# Designing a minibinder against ribosomal protein uL24

How do you bind a surface where small nonpolar patches lie among charged side chains? This site on large ribosomal subunit protein uL24, from Verrucomicrobiota, is built from strands and loops that mix valine, leucine and proline with glutamate, aspartate and lysine. A binder has to cover nonpolar surface without stranding charges away from water or from a partner.

Target sequence: MSRKKTHVNPGDEVQVIAGNHKGKQGTVLEVHAEKEQVVVEGVRVMKKSVRRSEDNPDGGIVDKDGPIHISNVKKIKSA

Starting binder, 85 residues: QKLKALALSKKQEIFLRIATYRYLKKSGLYSDRKVRRKFTEAIDQGDREKFLEILRKYQPPGVKSKSPKEIERILEELIEEAMKQ

A model of the two together, with the target as the first chain:
């Protein structure tokens, strides 16, 4: 069974060319071909409220990298 | 005990960063970009002992501290994952 092919892969350096994050650059962390999404380090930095619990007693607000649409990026450099 | 370099190519360093990201995400720490930057610095410096120190310090909350042997095994698995790329 073939997988959906994408123009970027984990480890590639990409430029965001469209959308709310246009102009940013970063390393591809994840590619979700079926959802047409990519996670790029430092591009869509989102706040996540992490509940204080037995698994995370220090909880609070942390930063995470969120997904953007894969068509919004172009490859600058392959890994 | 002597420090040992990671001794990775530039490409392998990139994929170790990716493997480390996946580990942190699976362990519940994927949201903490500051921790991820500490790992990146150790990789850039090729500093195996620094990587191991960070790995031991930043385990998921509520998970028992792992032994030095288990921490080294985690690093070996991350390197193996990186080398598959």
């Amino acid at each position: 069974m073939s997988r959906k092919k994408t123009h970027v892969n984990p480890g590639d350096e990409v430029q965001v060319i469209a959308g709310n994050h246009k102009g940013k650059q970063g390393t591809v962390l994840e590619v979700h071909a079926e959802k047409e999404q990519v996670v790029v380090e430092g591009v869509r930095v989102m706040k996540k409220s992490v509940r204080r619990s037995e698994d995370n007693p220090d909880g609070g607000i942390v930063d995470k990298d969120g997904p953007i649409h894969i068509s919004n990026v172009k490859k600058i450099k392959s890994a | 005990q002597k420090l040992k370099a990671l001794a990775l190519s530039k490409k392998q360093e990139i994929f170790l960063r990716i493997a480390t990201y996946r580990y942190l995400k699976k362990s519940g720490l994927y949201s903490d970009r500051k921790v991820r930057r500490k790992f990146t610095e150790a990789i850039d410096q090729g500093d195996r002992e620094k990587f191991l120190e960070i790995l031991r310090k930043y385990q998921p909350p509520g998970v028992k501290s792992k032994s030095p042997k288990e921490i080294e095994r985690i690093l070996e698995e991350l390197i193996e994952e990186a080398m598959k790329q």

All structures and binding effects here are computed, and none has been measured.

At the start, binder helix 1 lies against target G11, L29, E30 and A79, helix 2 meets target V45, E41 and D63 to D65, and binder loops reach target K48 and D55. Each mutant is built on and compared with the template, meaning the best design so far.

## Mutant 1

The interface after T20V/K64R is predicted to be more stable. Neither binder position, 20 in helix 1 or 64 in a loop, holds a lasting contact with the target before or after. Helix 1 does sit differently: its F15 picks up target G11, while its I18 trades target G11 and L29 for P10. Any benefit is probably indirect, and the contacts don't say which replacement supplies it. This becomes the template.

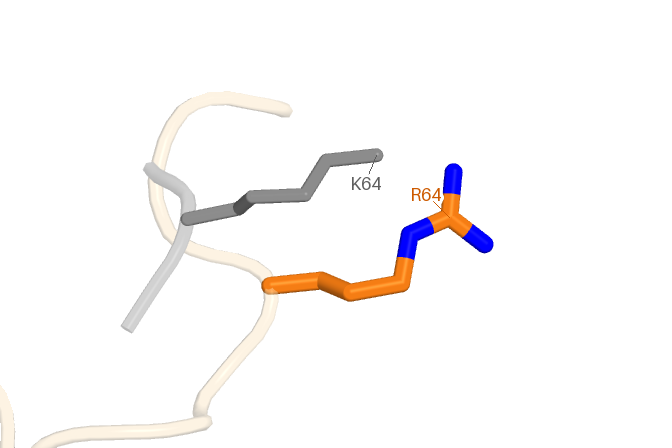
K64R, with the old binder overlaid on the new pose and the old side chain gray and the new one orange; target residues would be blue, but none is close enough to draw. These views use one predicted model apiece and draw its polar contacts as dashes; the discussion ignores those that don't recur across predictions.

## Mutant 2

With F15V/L29W/P61N, the binder is expected to grip the target far worse. Binder F15 covers target P10, G11 and A79, and the much shorter valine holds none of them. Asparagine at loop position 61 loses the proline's contact with target D55. Tryptophan at loop position 29 does settle against target V50 and N56, where leucine only grazed N56, but the losses apparently outweigh any benefit. The template stays.

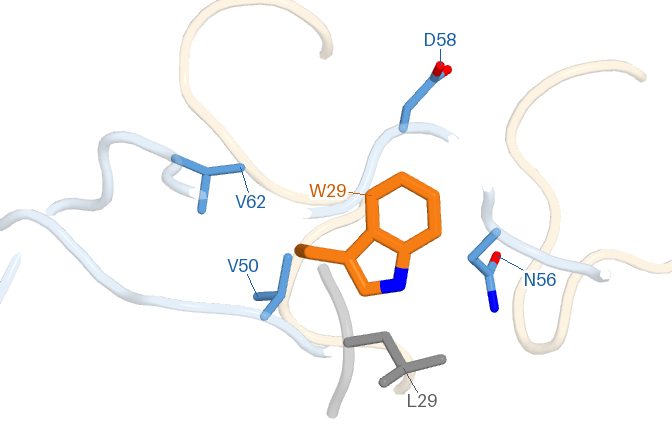
L29W near target V50, N56, D58 and V62, with the old binder overlaid on the new pose.

## Mutant 3

Against the template, F15L/P61Y is predicted to give a poorer binder. Leucine keeps position 15 nonpolar but only brushes target A79, suggesting that hydrophobicity alone cannot replace the broad, flat ring. Y61 meets target D55 through a backbone hydrogen bond instead of the proline's packing. Binder R17 gains polar contacts with target T27 and E41, and binder I18 regains target G11, yet the mutant still falls short and is dropped.

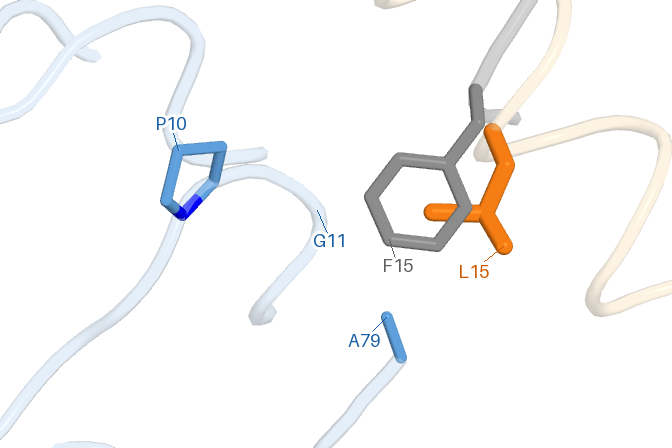
F15L beside target P10, G11 and A79.

## Mutant 4

After Y21H/Y30G/R33I, the modelled interface is more stable. In helix 1, H21 does what tyrosine did, resting against target L29 and E30 and hydrogen bonding to E30. Loop position 30 makes only glancing contacts either way.

In helix 2, I33 gives up the arginine's salt bridge to target D65 but keeps the packing against target V45, D63, K64 and D65 and the backbone-to-backbone hydrogen bond with D63. A compact nonpolar side chain may suit that spot, though no replacement is isolated here. Elsewhere, binder R17 gains a salt bridge to target E41 and binder P61 slips off target D55. All three replacements join the template.

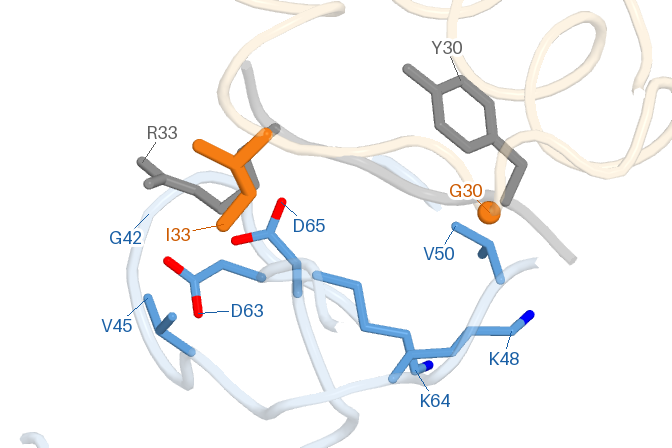
R33I and Y30G with target V45, K48, V50 and D63 to D65.

## Mutant 5

With K25R/K34P/R36K, the predicted grip is worse. R25 in helix 1 preserves the lysine's salt bridge to target E30. In helix 2, R36 pairs with both target E41 and D65, whereas lysine, lacking the wide guanidinium group, holds only D65. P34 makes just a faint contact with target D63 and could also disturb the helix. Either helix 2 replacement might explain the decline, and the template is unchanged.

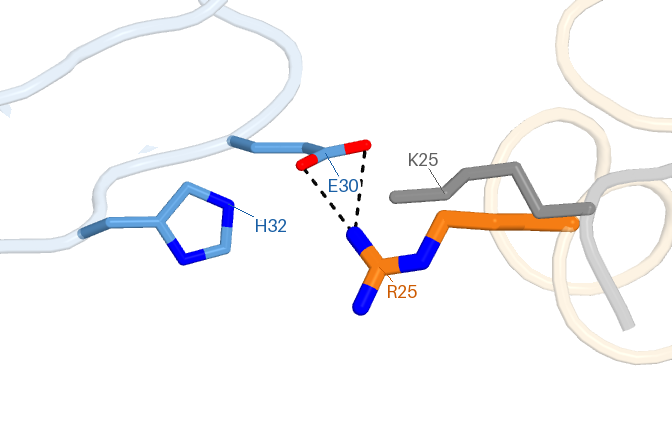
K25R next to target E30 and H32.

## Mutant 6

V63A/R64E is predicted to leave a poorer binder than the template. These binder loop positions have no persistent target contact in either form. Binder F15 loses target G11, while binder R36 adds packing against target E41. Reversing a charge might reshape the loop or repel the acidic target surface, but the contacts offer no clear explanation. Neither replacement is kept.

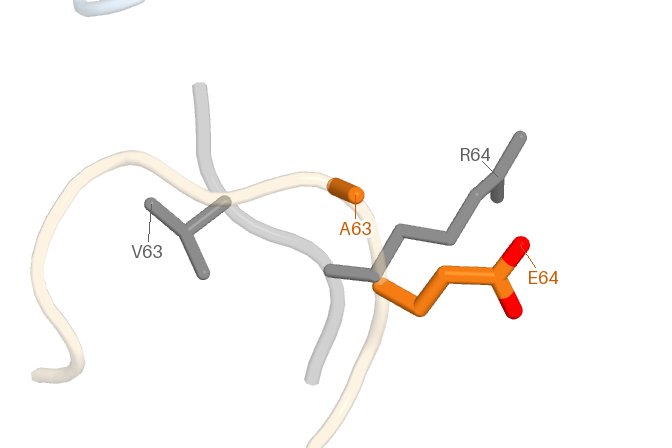
V63A and R64E, with the old binder overlaid on the new pose and no target residue near enough to draw.

## Mutant 7

The interface after R17L/P60L/R64Q is predicted to be less stable. In the template, R17 in helix 1 hydrogen bonds to target T27 and forms a salt bridge with target E41. Leucine can do neither, which is the most visible cost. In the loop, position 60 skims target D55 as before, and Q64 only brushes target E54. The template stands.

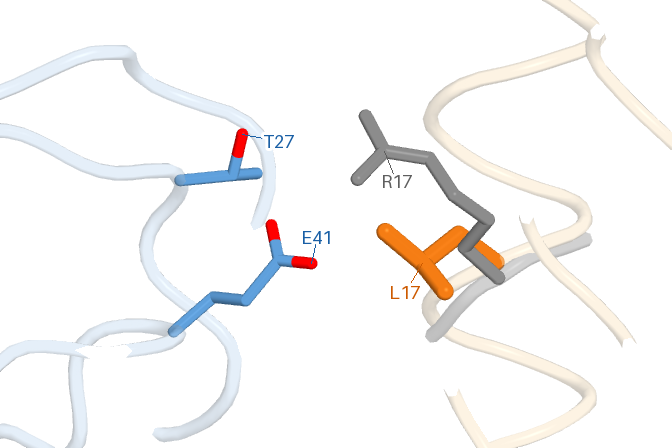
R17L beside target T27 and E41.

## Mutant 8

With G28L/I33E/Q59K, the binder is expected to hold the target far less well. E33 retains the backbone hydrogen bond to target D63 but loses the isoleucine's packing and puts a carboxylate near target D63 and D65. Lost packing plus repulsion is the likeliest cause. In the binder's loops, L28 gains contact with target N56, and K59 loses a faint one with target D55. The mutant is set aside.

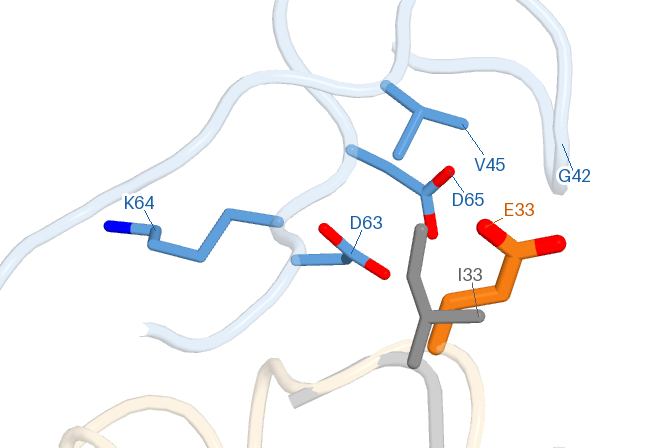
I33E among target G42, V45, D63, K64 and D65.

## Mutant 9

Compared with the template, K25E/L29V/P60H is predicted to make a better binder. At binder position 29, leucine only grazed target V50, but valine nestles against target V50, N56 and V62. The shorter, branched side chain seems to fit this largely nonpolar patch.

Position 25 changes partners: the salt bridge to target E30 goes, and the glutamate, though close to that like charge, pairs with target K64. H60 loses the proline's marginal contact with target D55. The valine is an attractive explanation but is not tested alone. All three are carried forward.

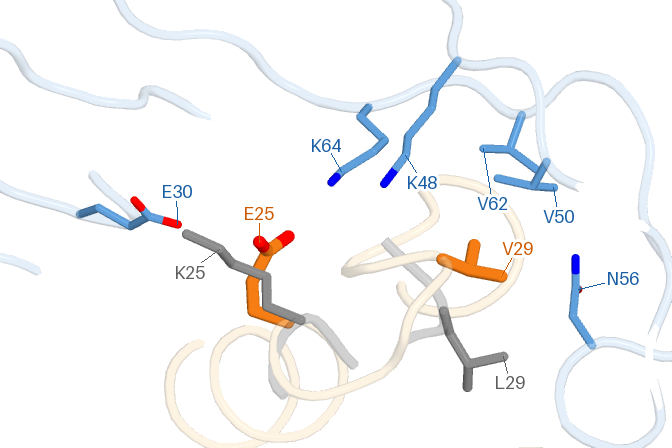
L29V and K25E with target E30, K48, V50, N56, V62 and K64.

## Mutant 10

After I14T/P61R, the modelled interface is about as stable as before. Threonine in helix 1 covers target G11 as isoleucine did, perhaps because both are beta-branched. Binder P61 rests against target D55 again in this template, and arginine keeps that contact without forming a salt bridge. With no clear gain, the template stays.

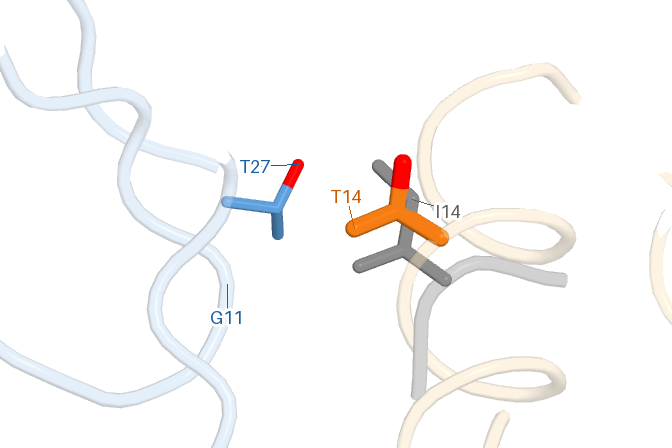
I14T near target G11 and T27.

## Mutant 11

With I14T/E25K, the predicted grip is about the same. Binder T14 still meets target G11, and K25 switches the salt bridge from target K64 back to E30. Position 25 apparently accepts either charge because each has a partner within reach. That suggests the gain in mutant 9 owes more to L29V or P60H than to K25E. The template keeps I14 and E25.

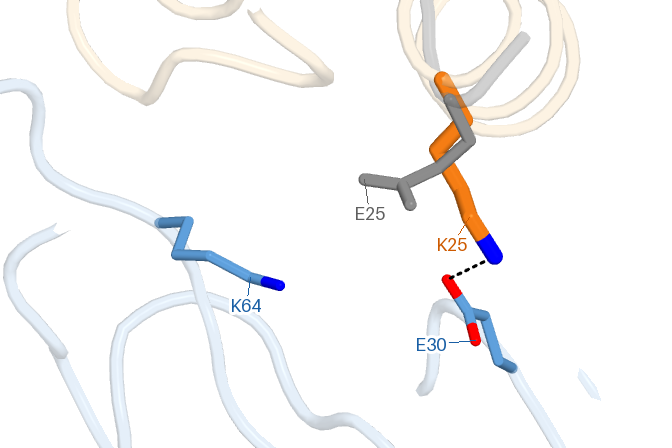
E25K with target E30 and K64.

## Mutant 12

F15Y/S31K/G62A is predicted to leave a far poorer binder than the template. Y15 keeps target A79 but loses P10 and G11, so an aromatic ring may not suffice when it carries a hydroxyl. In the loops, K31 reaches target K48 but sits near the like charge of target K64, and A62 loses the glycine's backbone hydrogen bond to target D55.

Binder E25 also loses its salt bridge, and binder V29 leaves target V50 and N56. The damage is too widespread to pin on one replacement, and none is kept.

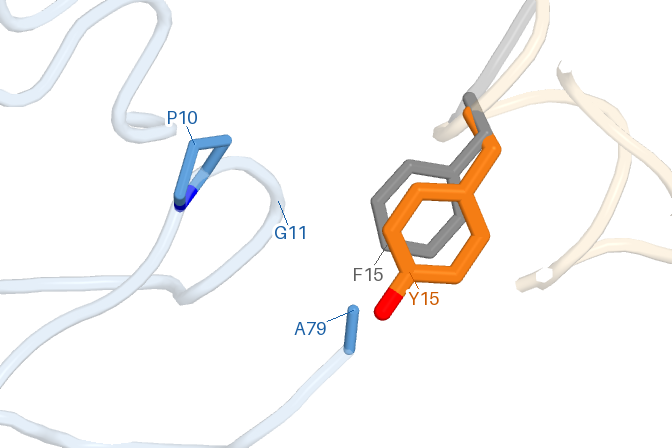
F15Y beside target P10, G11 and A79.

## Mutant 13

The interface after F15M/S27A/S31N is predicted to be far less stable. Flexible methionine only skims target P10 and A79. Loop position 27 stays clear of the target, and N31 makes only light contacts around target L29 and D63 to D65. Binder I18 gains target G11 and L29, but binder V29 comes away from its whole patch. Weakening two separate nonpolar contacts could account for the size of the drop. The template is retained.

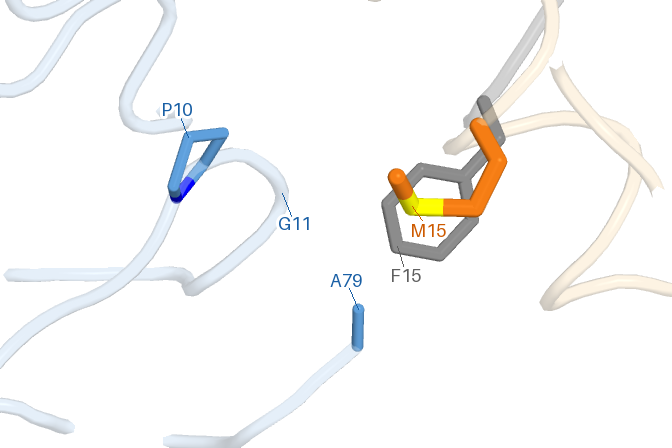
F15M beside target P10, G11 and A79.

## Mutant 14

With A5L/I14T, the binder is expected to grip about as well as before. Binder position 5, in a loop, has no lasting target contact with either side chain, and T14 again lies against target G11. Threonine has now appeared in three neutral mutants, which argues that it is tolerated. The template does not change.

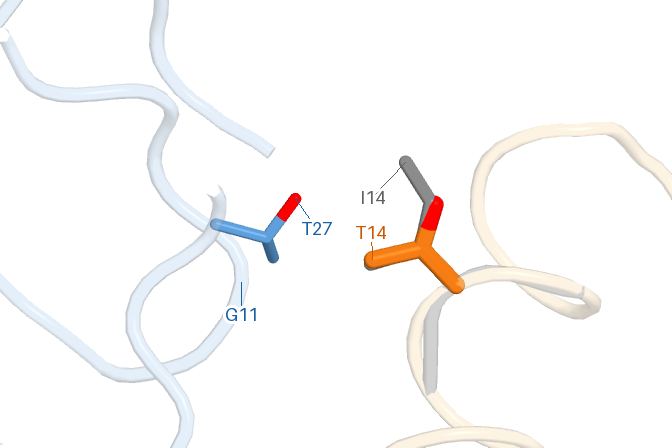
I14T with target G11 and T27.

## Mutant 15

Against the template, G28D/P61D/R64L is predicted to give a far poorer binder. All three positions lie in binder loops. D28 gains a salt bridge to target K48, but D61 loses contact with target D55, plausibly through repulsion, and L64 gives up the arginine's light contacts with target E54 and D55. Binder V29 also loses target V62. The new ion pair does not rescue the mutant, which is dropped.

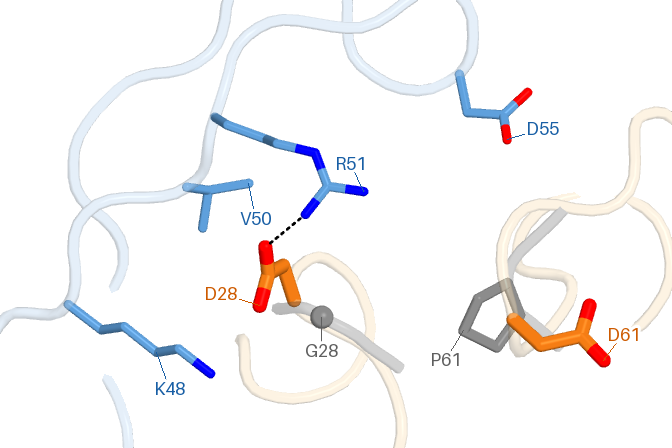
G28D and P61D with target K48, V50, R51 and D55.

## Mutant 16

After V29K/R36V/R64K, the modelled interface is less stable. Binder K29 keeps target N56 but leaves V50 and V62, unlikely partners for a charged side chain. V36 cannot form the arginine's salt bridges to target E41 and D65, and binder K64 loses the faint contacts with target E54 and D55. Both lost packing and lost charge pairing probably contribute. The template holds.

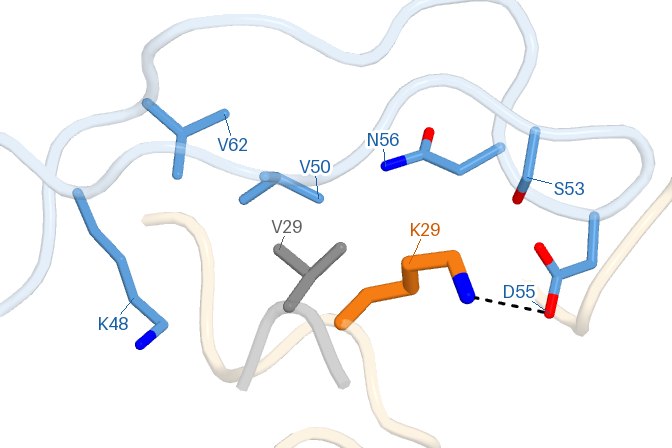
V29K near target K48, V50, D55, N56 and V62.

## The final design

The best design overall is mutant 9, which carries T20V/Y21H/K25E/L29V/Y30G/R33I/P60H/K64R relative to the start. It is predicted to bind far better than the starting binder, with a confidently modelled interface.

Final sequence: QKLKALALSKKQEIFLRIAVHRYLEKSGVGSDIKVRRKFTEAIDQGDREKFLEILRKYQHPGVRSKSPKEIERILEELIEEAMKQ

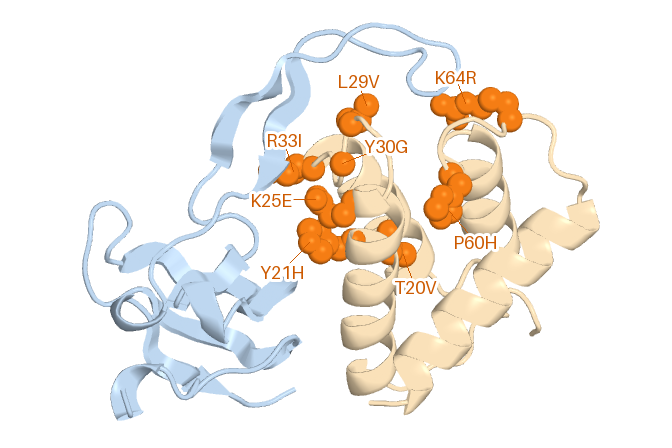
The final complex, with the target pale blue, the binder pale orange and side chains that differ from the start as orange spheres.

## What this target wants

The predictions favor nonpolar side chains of the right shape at three binder positions: phenylalanine at 15 over target P10, G11 and A79, valine at 29 against target V50, N56 and V62, and isoleucine at 33 against target V45 and D63 to D65. Every mutant that replaces F15 is predicted to bind worse, though each carries other replacements too.

Around these, they favor binder arginines at 17, for target E41, and at 36, for target E41 and D65. Binder H21 supplies a hydrogen bond to target E30, and binder P61 and G62 hold target D55. Arginine also looks preferable at binder position 64, for reasons the contacts leave unclear. There is latitude at binder positions 14 (isoleucine or threonine), 25 (glutamate or lysine) and 61 (proline or arginine).

The predictions argue against acids at binder positions 33 and 61, which face target aspartates, against lysine at binder position 29, and against accepting a new salt bridge at the cost of existing packing.